# Fitting a minibinder to a HigA-family antidote protein

Target, a bacterial addiction module antidote protein of the HigA family: MNTKTIPEPHPGEILLEEYIKPAGVTPYRVAKDSGISQPTMNQIVNGKRPISTETALRLATYFSTSCELWVNLQKNYDLRIAERDLLPRIQAEVKPLQLGAA

Starting binder, a 74-residue minibinder: SIFASAFYQMDVARLLFEEGVGSAIKRVEDAAASGDEEKERRAREQAKKDIKKQIRTFATRMGKLTNIMVEALQ

A model of the two together, with the target as the first chain:
């Protein structure tokens, strides 16, 4: 069996697939009723824009979730992408602290 | 790597699981606060069903992710 790369779903995909679609509403309706602009909502669900803290509060209120759900989904995504794209350069530039070397 | 991506998806699955369980518990607490014994009883029965679904979904997601990691070692 061939090994396949596992995707890193953006928080916007989680919003769309786990909250919007199961609730039987559209991104348009969610944006309208939660006060998120249509361009912002479209960019979020297409993985092109992060969920800001304000957007997290609006989604939490609209879907009756914790705000922490949205903040933590975004934080985990940002860290994963940074580890993939930035960390190799940082490790080349920054040496670990040396403790205990006498 | 495959493992790093799998661990990321495991964290996503955990966050969704915790939120789903927490929401079910909150609905029971809200029903209990109403003082309506029948409403509370129905909320507790629904919460059991909801939490069972959350456990099954979480287990399915973890099983797929662990299988992918096992396959990566082949």
């Amino acid at each position: 069996m061939n090994t396949k790369t596992i995707p890193e779903p953006h928080p916007g995909e989680i919003l769309l697939e786990e909250y919007i679609k199961p609730a039987g509403v559209t991104p348009y309706r969610v944006a309208k009723d939660s006060g998120i602009s249509q361009p912002t909502m479209n960019q979020i669900v297409n993985g092109k824009r992060p969920i800001s803290t304000e957007t997290a509060l609006r989604l939490a209120t609209y879907f009756s979730t914790s705000c922490e759900l949205w903040v933590n989904l975004q934080k985990n995504y940002d860290l994963r992408i940074a580890e993939r794209d930035l960390l190799p350069r940082i490790q080349a530039e920054v040496k670990p602290l040396q403790l205990g070397a006498a | 790597s495959i493992f790093a991506s799998a661990f990321y998806q495991m964290d996503v699955a955990r966050l969704l699981f915790e939120e789903g369980v927490g929401s079910a518990i909150k609905r029971v607490e809200d029903a209990a606060a109403s003082g309506d014994e029948e409403k509370e009883r129905r909320a507790r029965e629904q919460a059991k069903k909801d939490i069972k679904k959350q456990i099954r979904t979480f287990a399915t997601r973890m099983g797929k992710l662990t299988n992918i990691m096992v396959e990566a070692l082949q």

The site on the target includes an N-terminal loop from Lys4 to Pro9, a helical patch bearing Ile14, Glu18 and Tyr19, a loop from Ser64 to Ser66, and a helical face from Leu69 to Arg80. The binder lays its first helix across these, with Ile2, Ser5, Tyr8 and Gln9 by the N-terminal loop, Val12, Leu15 and Leu16 in the middle, and Glu19 at the far end. From its second helix, Arg61 reaches target Glu18 and Ile68 reaches target Ile6.

All structures and binding changes here are computed, and none was measured in the lab. Each step edits the running best, which begins as the starting binder, and every edit refers to a binder residue.

## The N-terminal loop and the neighbouring helix

How would Tyr8→Trp/Asp11→Glu/Glu71→Gln change the binder's engagement with the target? Predicted engagement weakens sharply, and the edits are dropped. Binder Tyr8 lies against target Glu8, Pro9, Asn76, Tyr77 and Arg80 and hydrogen-bonds to the backbone of Pro9, while binder Asp11 and Glu71 make little or no contact. The variant cannot be placed reliably. Tryptophan is bulkier and lacks the hydroxyl, which makes it the likeliest cause, though the edits are not separated.

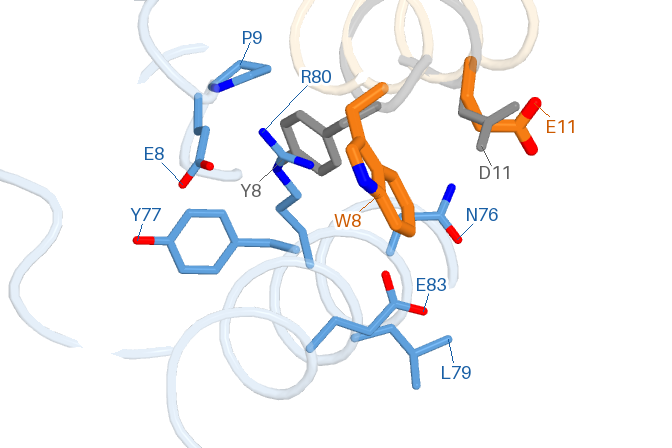
Tyr8→Trp/Asp11→Glu near target Glu8, Pro9, Asn76, Tyr77 and Arg80, with old side chains gray, new ones orange and target residues blue. The close-ups each come from a single predicted structure, whose polar contacts are dashed; only those that persist from model to model count as bonds in the text.

Does Tyr8→Lys/Ile68→Val make the association less stable? Yes, the modelled association is far less stable, with no dependable arrangement, so the starting binder stays. Lysine replaces a broad ring with a flexible chain whose positive charge may sit poorly beside target Arg80. Valine also shortens the side chain that touched target Ile6.

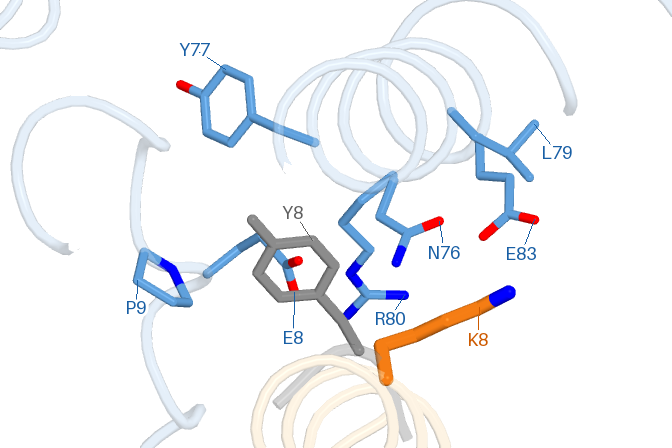
Tyr8→Lys among target Glu8, Pro9, Asn76, Tyr77 and Arg80.

Gain, loss or no change from Ala4→Asp/Ser5→His? A predicted loss, and neither edit is kept. Binder position 4 only grazes target Arg80 either way. Binder Ser5 rests against target Ile6 and Glu8 and hydrogen-bonds to Glu8 and Arg80, whereas histidine touches only target Pro7. Binder Gln9 also loses its hydrogen bond to that proline's backbone, suggesting that the larger ring disturbs a close polar fit.

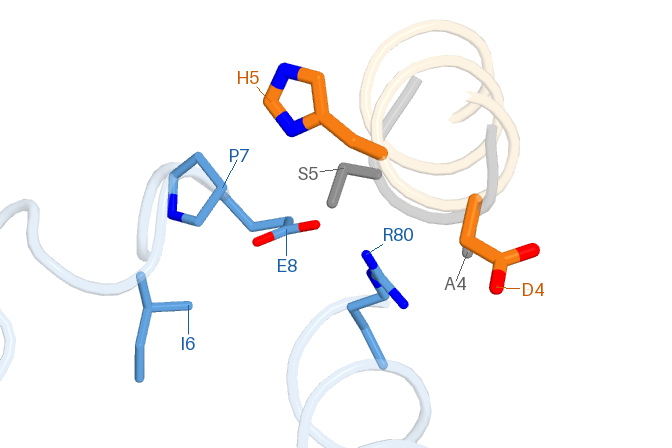
Ala4→Asp/Ser5→His beside target Ile6, Pro7, Glu8 and Arg80.

## Around target Ser66 and Glu18

Does Gln9→Met/Leu16→Thr/Glu19→Leu hurt binding? Yes, predicted binding suffers badly, and the variant, which finds no convincing placement, is discarded. The edits remove the groups that hydrogen-bond to target Pro7 and Ser66, and shrink the leucine lying on target Ile14 and Glu18. Any of the three could contribute.

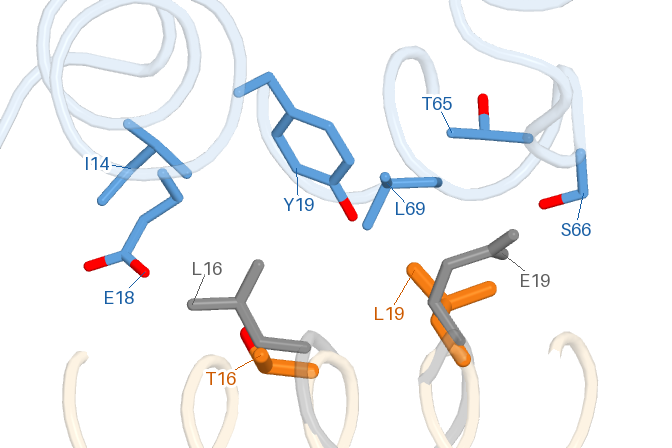
Leu16→Thr/Glu19→Leu laid onto the earlier pose, near target Ile14, Glu18, Ser66 and Leu69.

How would Glu19→Asp change engagement? Computed engagement is about the same, and the running best keeps its glutamate. Aspartate preserves the hydrogen bonds to the backbone and side chain of target Ser66, along with contact to target Thr65 and Leu69. Binder Leu16 trades target Glu18 for Tyr19. The shorter carboxylate apparently reaches the loop well enough.

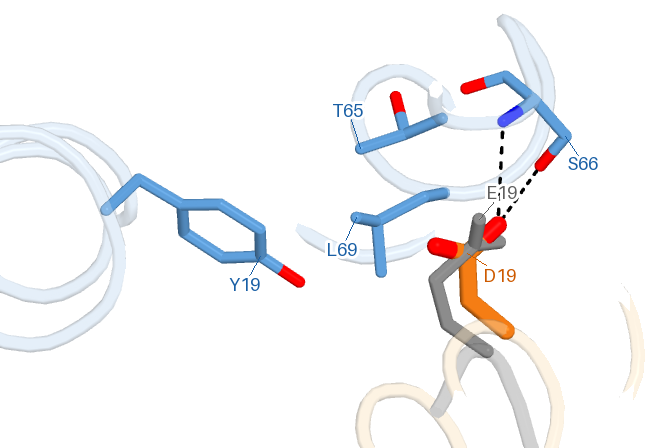
Glu19→Asp beside target Tyr19, Thr65, Ser66 and Leu69.

Does Glu19→Leu alone make the association less stable? Yes, predicted stability falls steeply, and the edit is rejected. No reliable bound arrangement remains. Although target Leu69 offers a hydrophobic neighbour, a leucine side chain cannot accept hydrogen bonds from target Ser66, so those bonds probably matter more than nonpolar contact here.

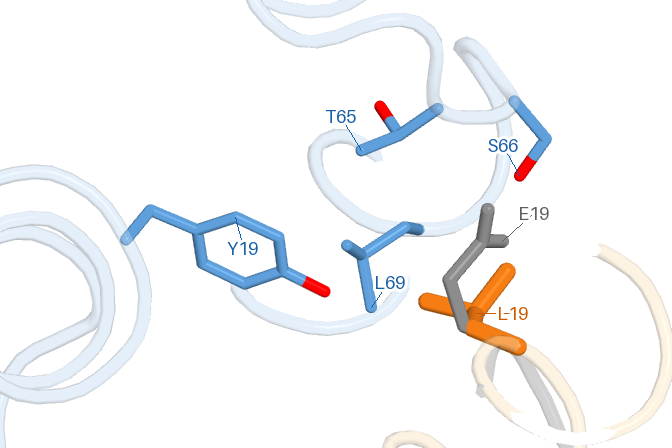
Glu19→Leu laid onto the earlier pose, near target Thr65, Ser66 and Leu69.

Gain, loss or no change from Gly20→Arg? A predicted gain, and this becomes the running best. Glycine has no steady contact, while arginine forms a salt bridge with target Glu18 and a hydrogen bond to its backbone. Binder Leu16 gains target Tyr19, though binder Gln9 loses contact with target Pro9. The long, positive side chain seems well suited to reaching this acidic spot.

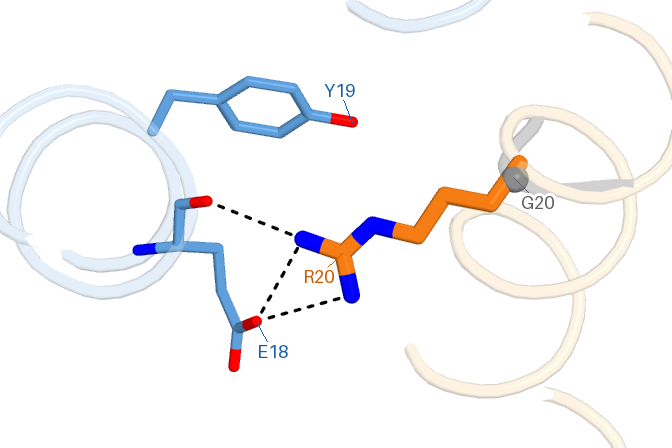
Gly20→Arg beside target Glu18 and Tyr19.

Does Ile2→Val/Glu19→Arg/Arg20→Glu hurt binding? Yes, it is predicted to hurt severely, and the edits are set aside. In the running best, binder Ile2 only brushes target Lys4, so suspicion falls on the charge reversals. One removes the hydrogen-bond acceptor for target Ser66, and the other puts an acid beside target Glu18. The variant's position is too uncertain to confirm either explanation.

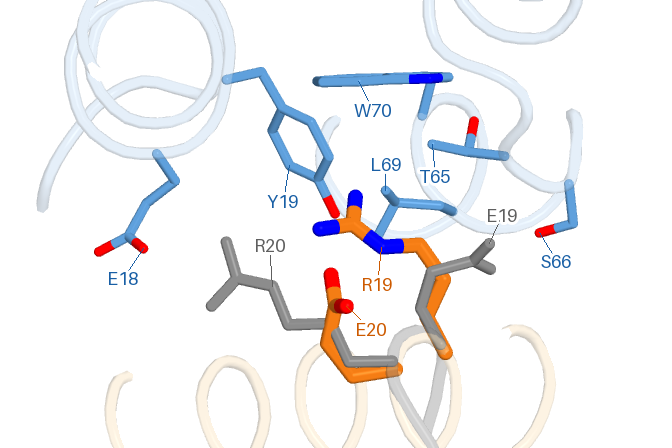
Glu19→Arg/Arg20→Glu laid onto the earlier pose, near target Glu18, Tyr19, Ser66 and Leu69.

## Along the binder's first helix

How would Tyr8→Ile/Ile68→Leu change engagement? Modelled engagement becomes much weaker, with no trustworthy pose, and neither edit is carried forward. Isoleucine is hydrophobic, but it offers neither tyrosine's flat ring nor its hydroxyl for target Pro9. That may explain the drop, although reshaping binder position 68 beside target Ile6 could add to it.

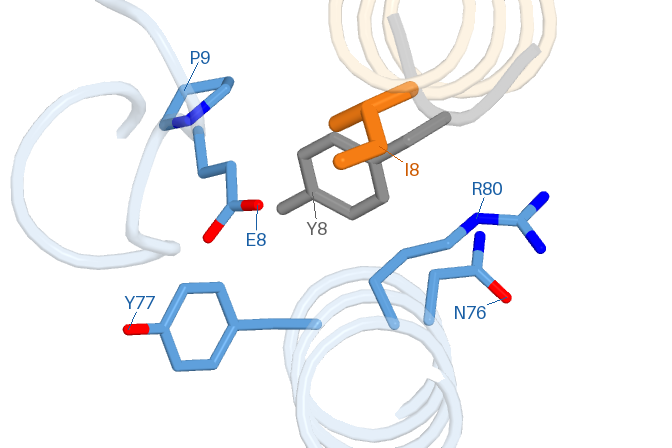
Tyr8→Ile among target Glu8, Pro9, Asn76, Tyr77 and Arg80.

Does Ile2→Leu/Glu19→Asp/Glu29→Ile make the association less stable? No, it is predicted to become more stable, and all three edits join the running best. Binder Leu2 settles against target Thr5 and Ile6, where isoleucine only brushed Lys4. Binder Asp19 keeps the bonds to target Ser66, and position 29 makes no steady contact before or after.

Elsewhere, binder Arg20 gains a hydrogen bond to target Tyr19, binder Leu65 meets target Ile6, and binder Glu71 forms a salt bridge with target Lys4. Since Glu19→Asp was neutral earlier, Leu2 is a plausible contributor, but its effect is not isolated.

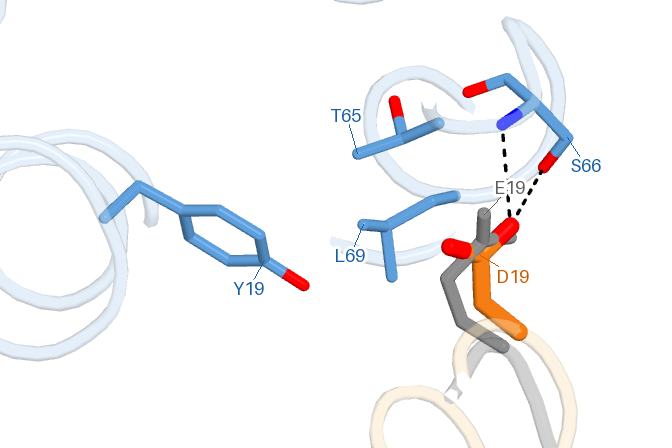
Glu19→Asp with target Tyr19, Thr65, Ser66 and Leu69.

Gain, loss or no change from Leu16→Tyr/Arg20→Leu/Glu71→Ser? A large predicted loss, so the running best stands. The edits remove the charges paired with target Glu18 and Lys4, and put a larger ring where leucine fits against target Ile14, Glu18 and Tyr19. Lost salt bridges and crowding are both possible causes, but no well-defined complex emerges to distinguish them.

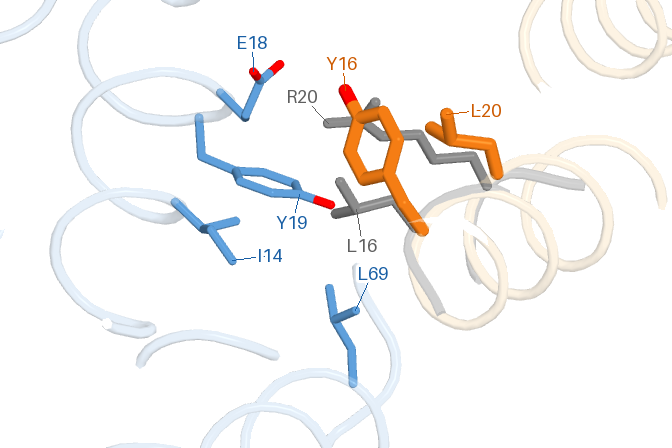
Leu16→Tyr/Arg20→Leu near target Ile14, Glu18, Tyr19 and Leu69.

Does Ser1→Tyr hurt binding? Yes, computed binding is weaker, and serine stays. At the binder's N-terminal tip, either residue merely grazes target Arg80. The contacts do not explain this result.

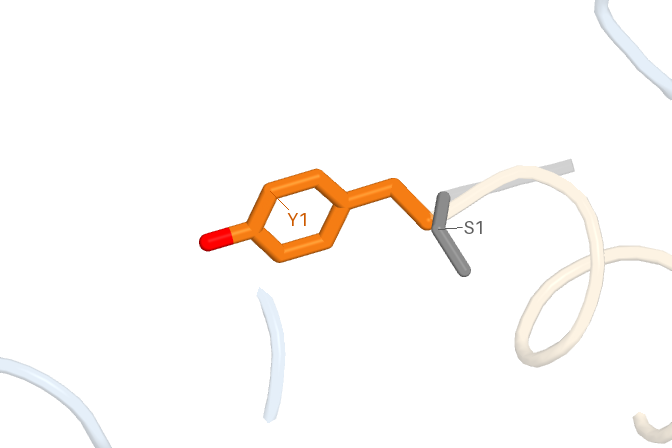
Ser1→Tyr, with no target residue close enough to be drawn.

How would Tyr8→Leu change engagement? It greatly weakens predicted engagement and is not kept. Leucine still touches target Glu8, Asn76 and Arg80, but loses Tyr77 and Pro9, including the backbone hydrogen bond. Binder Ser5 also stops packing against target Glu8, and binder Glu71 loses its salt bridge. This single edit shows that the tyrosine itself matters, probably through both its ring and its hydroxyl.

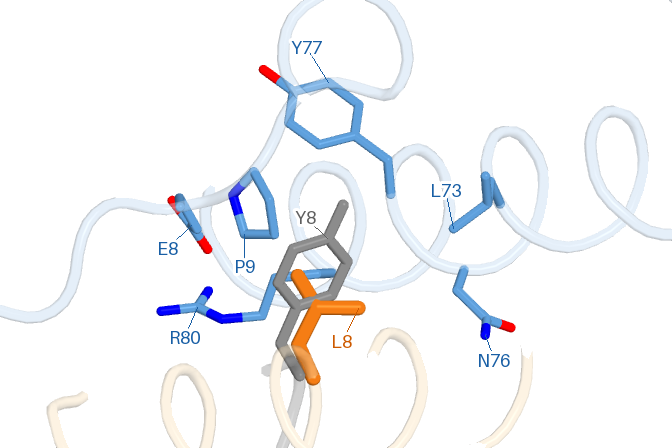
Tyr8→Leu among target Glu8, Pro9, Leu73, Asn76, Tyr77 and Arg80.

## The second helix and target Ile6

Does Leu16→Met/Arg61→Glu/Leu65→Ala make the association less stable? Yes, it is expected to be far less stable, and the edits are dropped. Methionine keeps target Glu18 and Tyr19 but misses Ile14. Binder Glu61 cannot form the salt bridge to target Glu18, and binder Ala65 falls short of target Ile6. Binder Ser5 and Gln9 also lose that isoleucine, while binder Ala4 gains target Arg80, suggesting a broader shift in the fit.

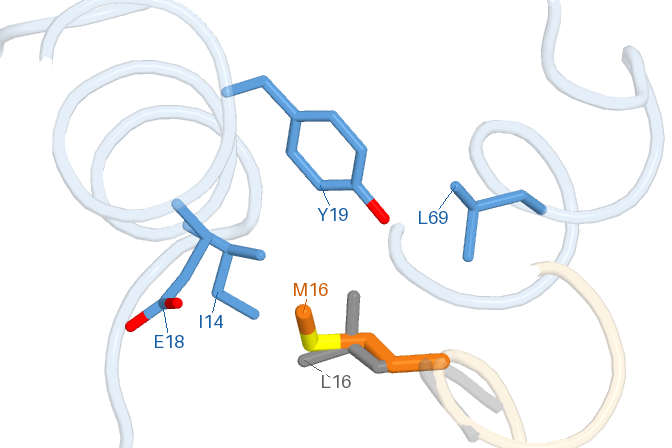
Leu16→Met beside target Ile14, Glu18, Tyr19 and Leu69.

Gain, loss or no change from Tyr8→Glu/Glu71→Leu? A heavy predicted loss, leaving the running best unchanged. The variant has no dependable placement. Glutamate might in principle pair with target Arg80, but it gives up the ring's packing and would sit near target Glu8. Leucine also removes the charge that paired with target Lys4.

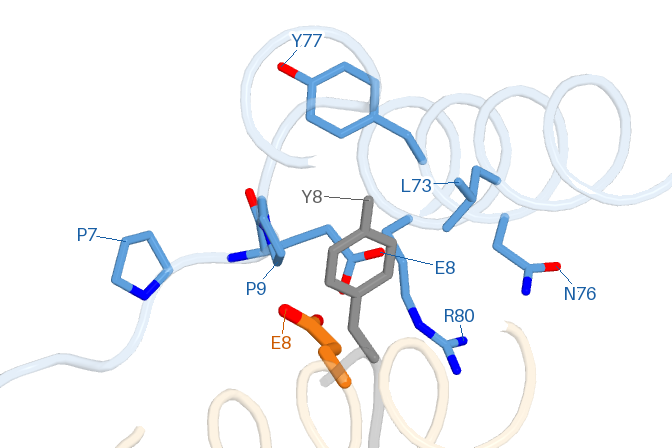
Tyr8→Glu near target Glu8, Pro9, Asn76, Tyr77 and Arg80.

Does Ala6→Val/Gln9→Val hurt binding? No, it helps predicted binding, and the pair enters the running best. Binder Val6 presses against target Ile6, which alanine only grazed. Binder Val9 keeps that same partner, while giving up target Pro9 and the hydrogen bond to target Pro7.

The neighbours adjust too. Binder Leu2 gains a backbone-to-backbone hydrogen bond with target Lys4, and binder Ser5 meets target Thr5. Binder Leu2 and Leu65 lose target Ile6, and the salt bridge from binder Glu71 disappears. Compact hydrophobic packing along the loop may outweigh these losses, though neither valine can be credited alone.

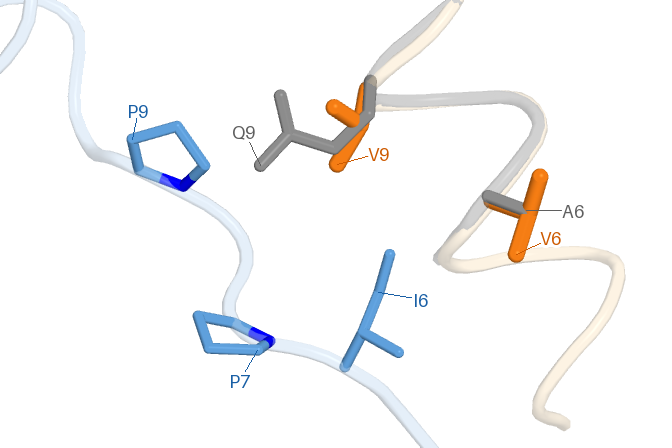
Ala6→Val/Gln9→Val beside target Ile6, Pro7 and Pro9.

## Polar contacts on either side of the site

How would Asp19→Tyr change engagement? Computed engagement weakens greatly, so aspartate stays. The ring touches target Ser66, Glu68 and Leu69 and hydrogen-bonds to target Asn72, but the bonds to Ser66 vanish. Far away, binder Leu2 loses its backbone bond to target Lys4. Even with a new hydrogen bond from binder Asp11 to target Asn76, the added contacts seem a poor substitute for the carboxylate.

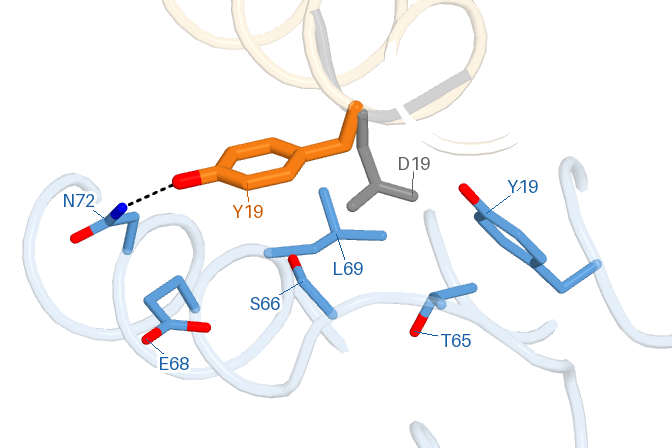
Asp19→Tyr near target Thr65, Ser66, Glu68, Leu69 and Asn72.

Does Ser5→Met/Tyr8→Gly make the association less stable? Yes, modelled stability drops sharply, and the pair is rejected. Methionine lies along target Thr5, Ile6 and Pro7 but lacks serine's hydrogen bond to target Glu8. Glycine reduces tyrosine's broad contact to a light touch on target Glu8 and Arg80, and binder Leu2 and Val9 lose their hold on the loop. Given the Tyr8→Leu result, the missing ring is probably a major cause.

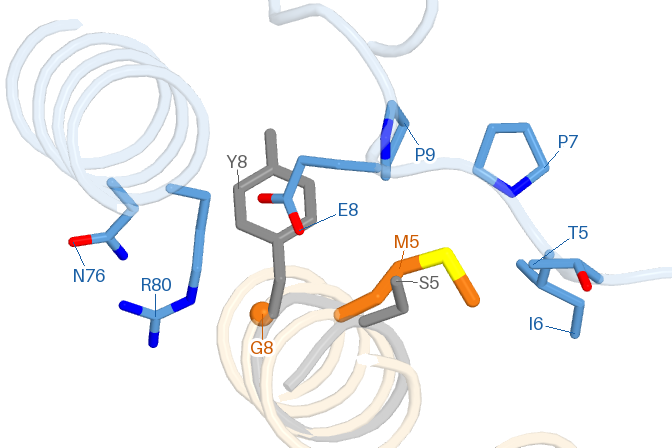
Ser5→Met/Tyr8→Gly near target Thr5, Ile6, Pro7, Glu8, Pro9 and Arg80.

Gain, loss or no change from Arg20→His? A predicted loss, and arginine remains. Histidine rests against target Tyr19, and binder Leu2 gains packing with target Lys4, but both the salt bridge and the backbone hydrogen bond to target Glu18 are gone. Shorter and mostly uncharged at neutral pH, histidine likely cannot do arginine's job.

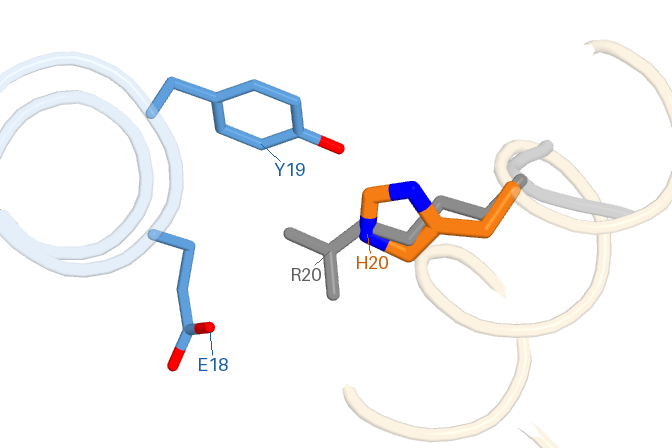
Arg20→His beside target Glu18 and Tyr19.

## The whole interface

The overall best design carries Ile2→Leu/Ala6→Val/Gln9→Val/Glu19→Asp/Gly20→Arg/Glu29→Ile. Its predicted binding is far better than the starting binder's, and its interface is modelled with confidence.

Its sequence: SLFASVFYVMDVARLLFEDRVGSAIKRVIDAAASGDEEKERRAREQAKKDIKKQIRTFATRMGKLTNIMVEALQ

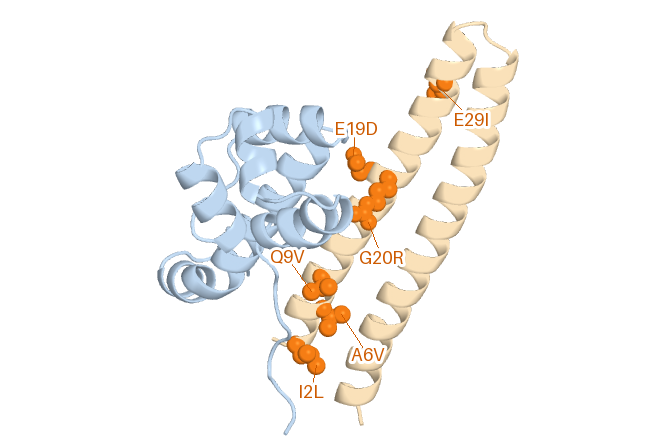
The whole final complex, with the target pale blue, the binder pale orange and the side chains that differ from the start as orange spheres.

The predictions favor a binder helix anchored at two separate places. Tyrosine at position 8 spans the target's N-terminal loop and helical face, while aspartate or glutamate at position 19 hydrogen-bonds to target Ser66. Arginine at position 20 adds a pairing with target Glu18, alongside binder Arg61. Between the anchors, binder Val12, Leu15 and Leu16 cover target Ile14 and Leu73, although none is tested alone. Along the N-terminal loop, the favored combination is a small, polar Ser5 surrounded by aliphatic side chains at binder positions 2, 6 and 9.

The predictions disfavor replacing binder Tyr8, putting leucine or tyrosine at position 19, exchanging Arg20 for histidine, or placing tyrosine at position 1. Evidence from combined edits, which is less certain, also argues against bulky residues at position 5 and against acids facing target Glu18.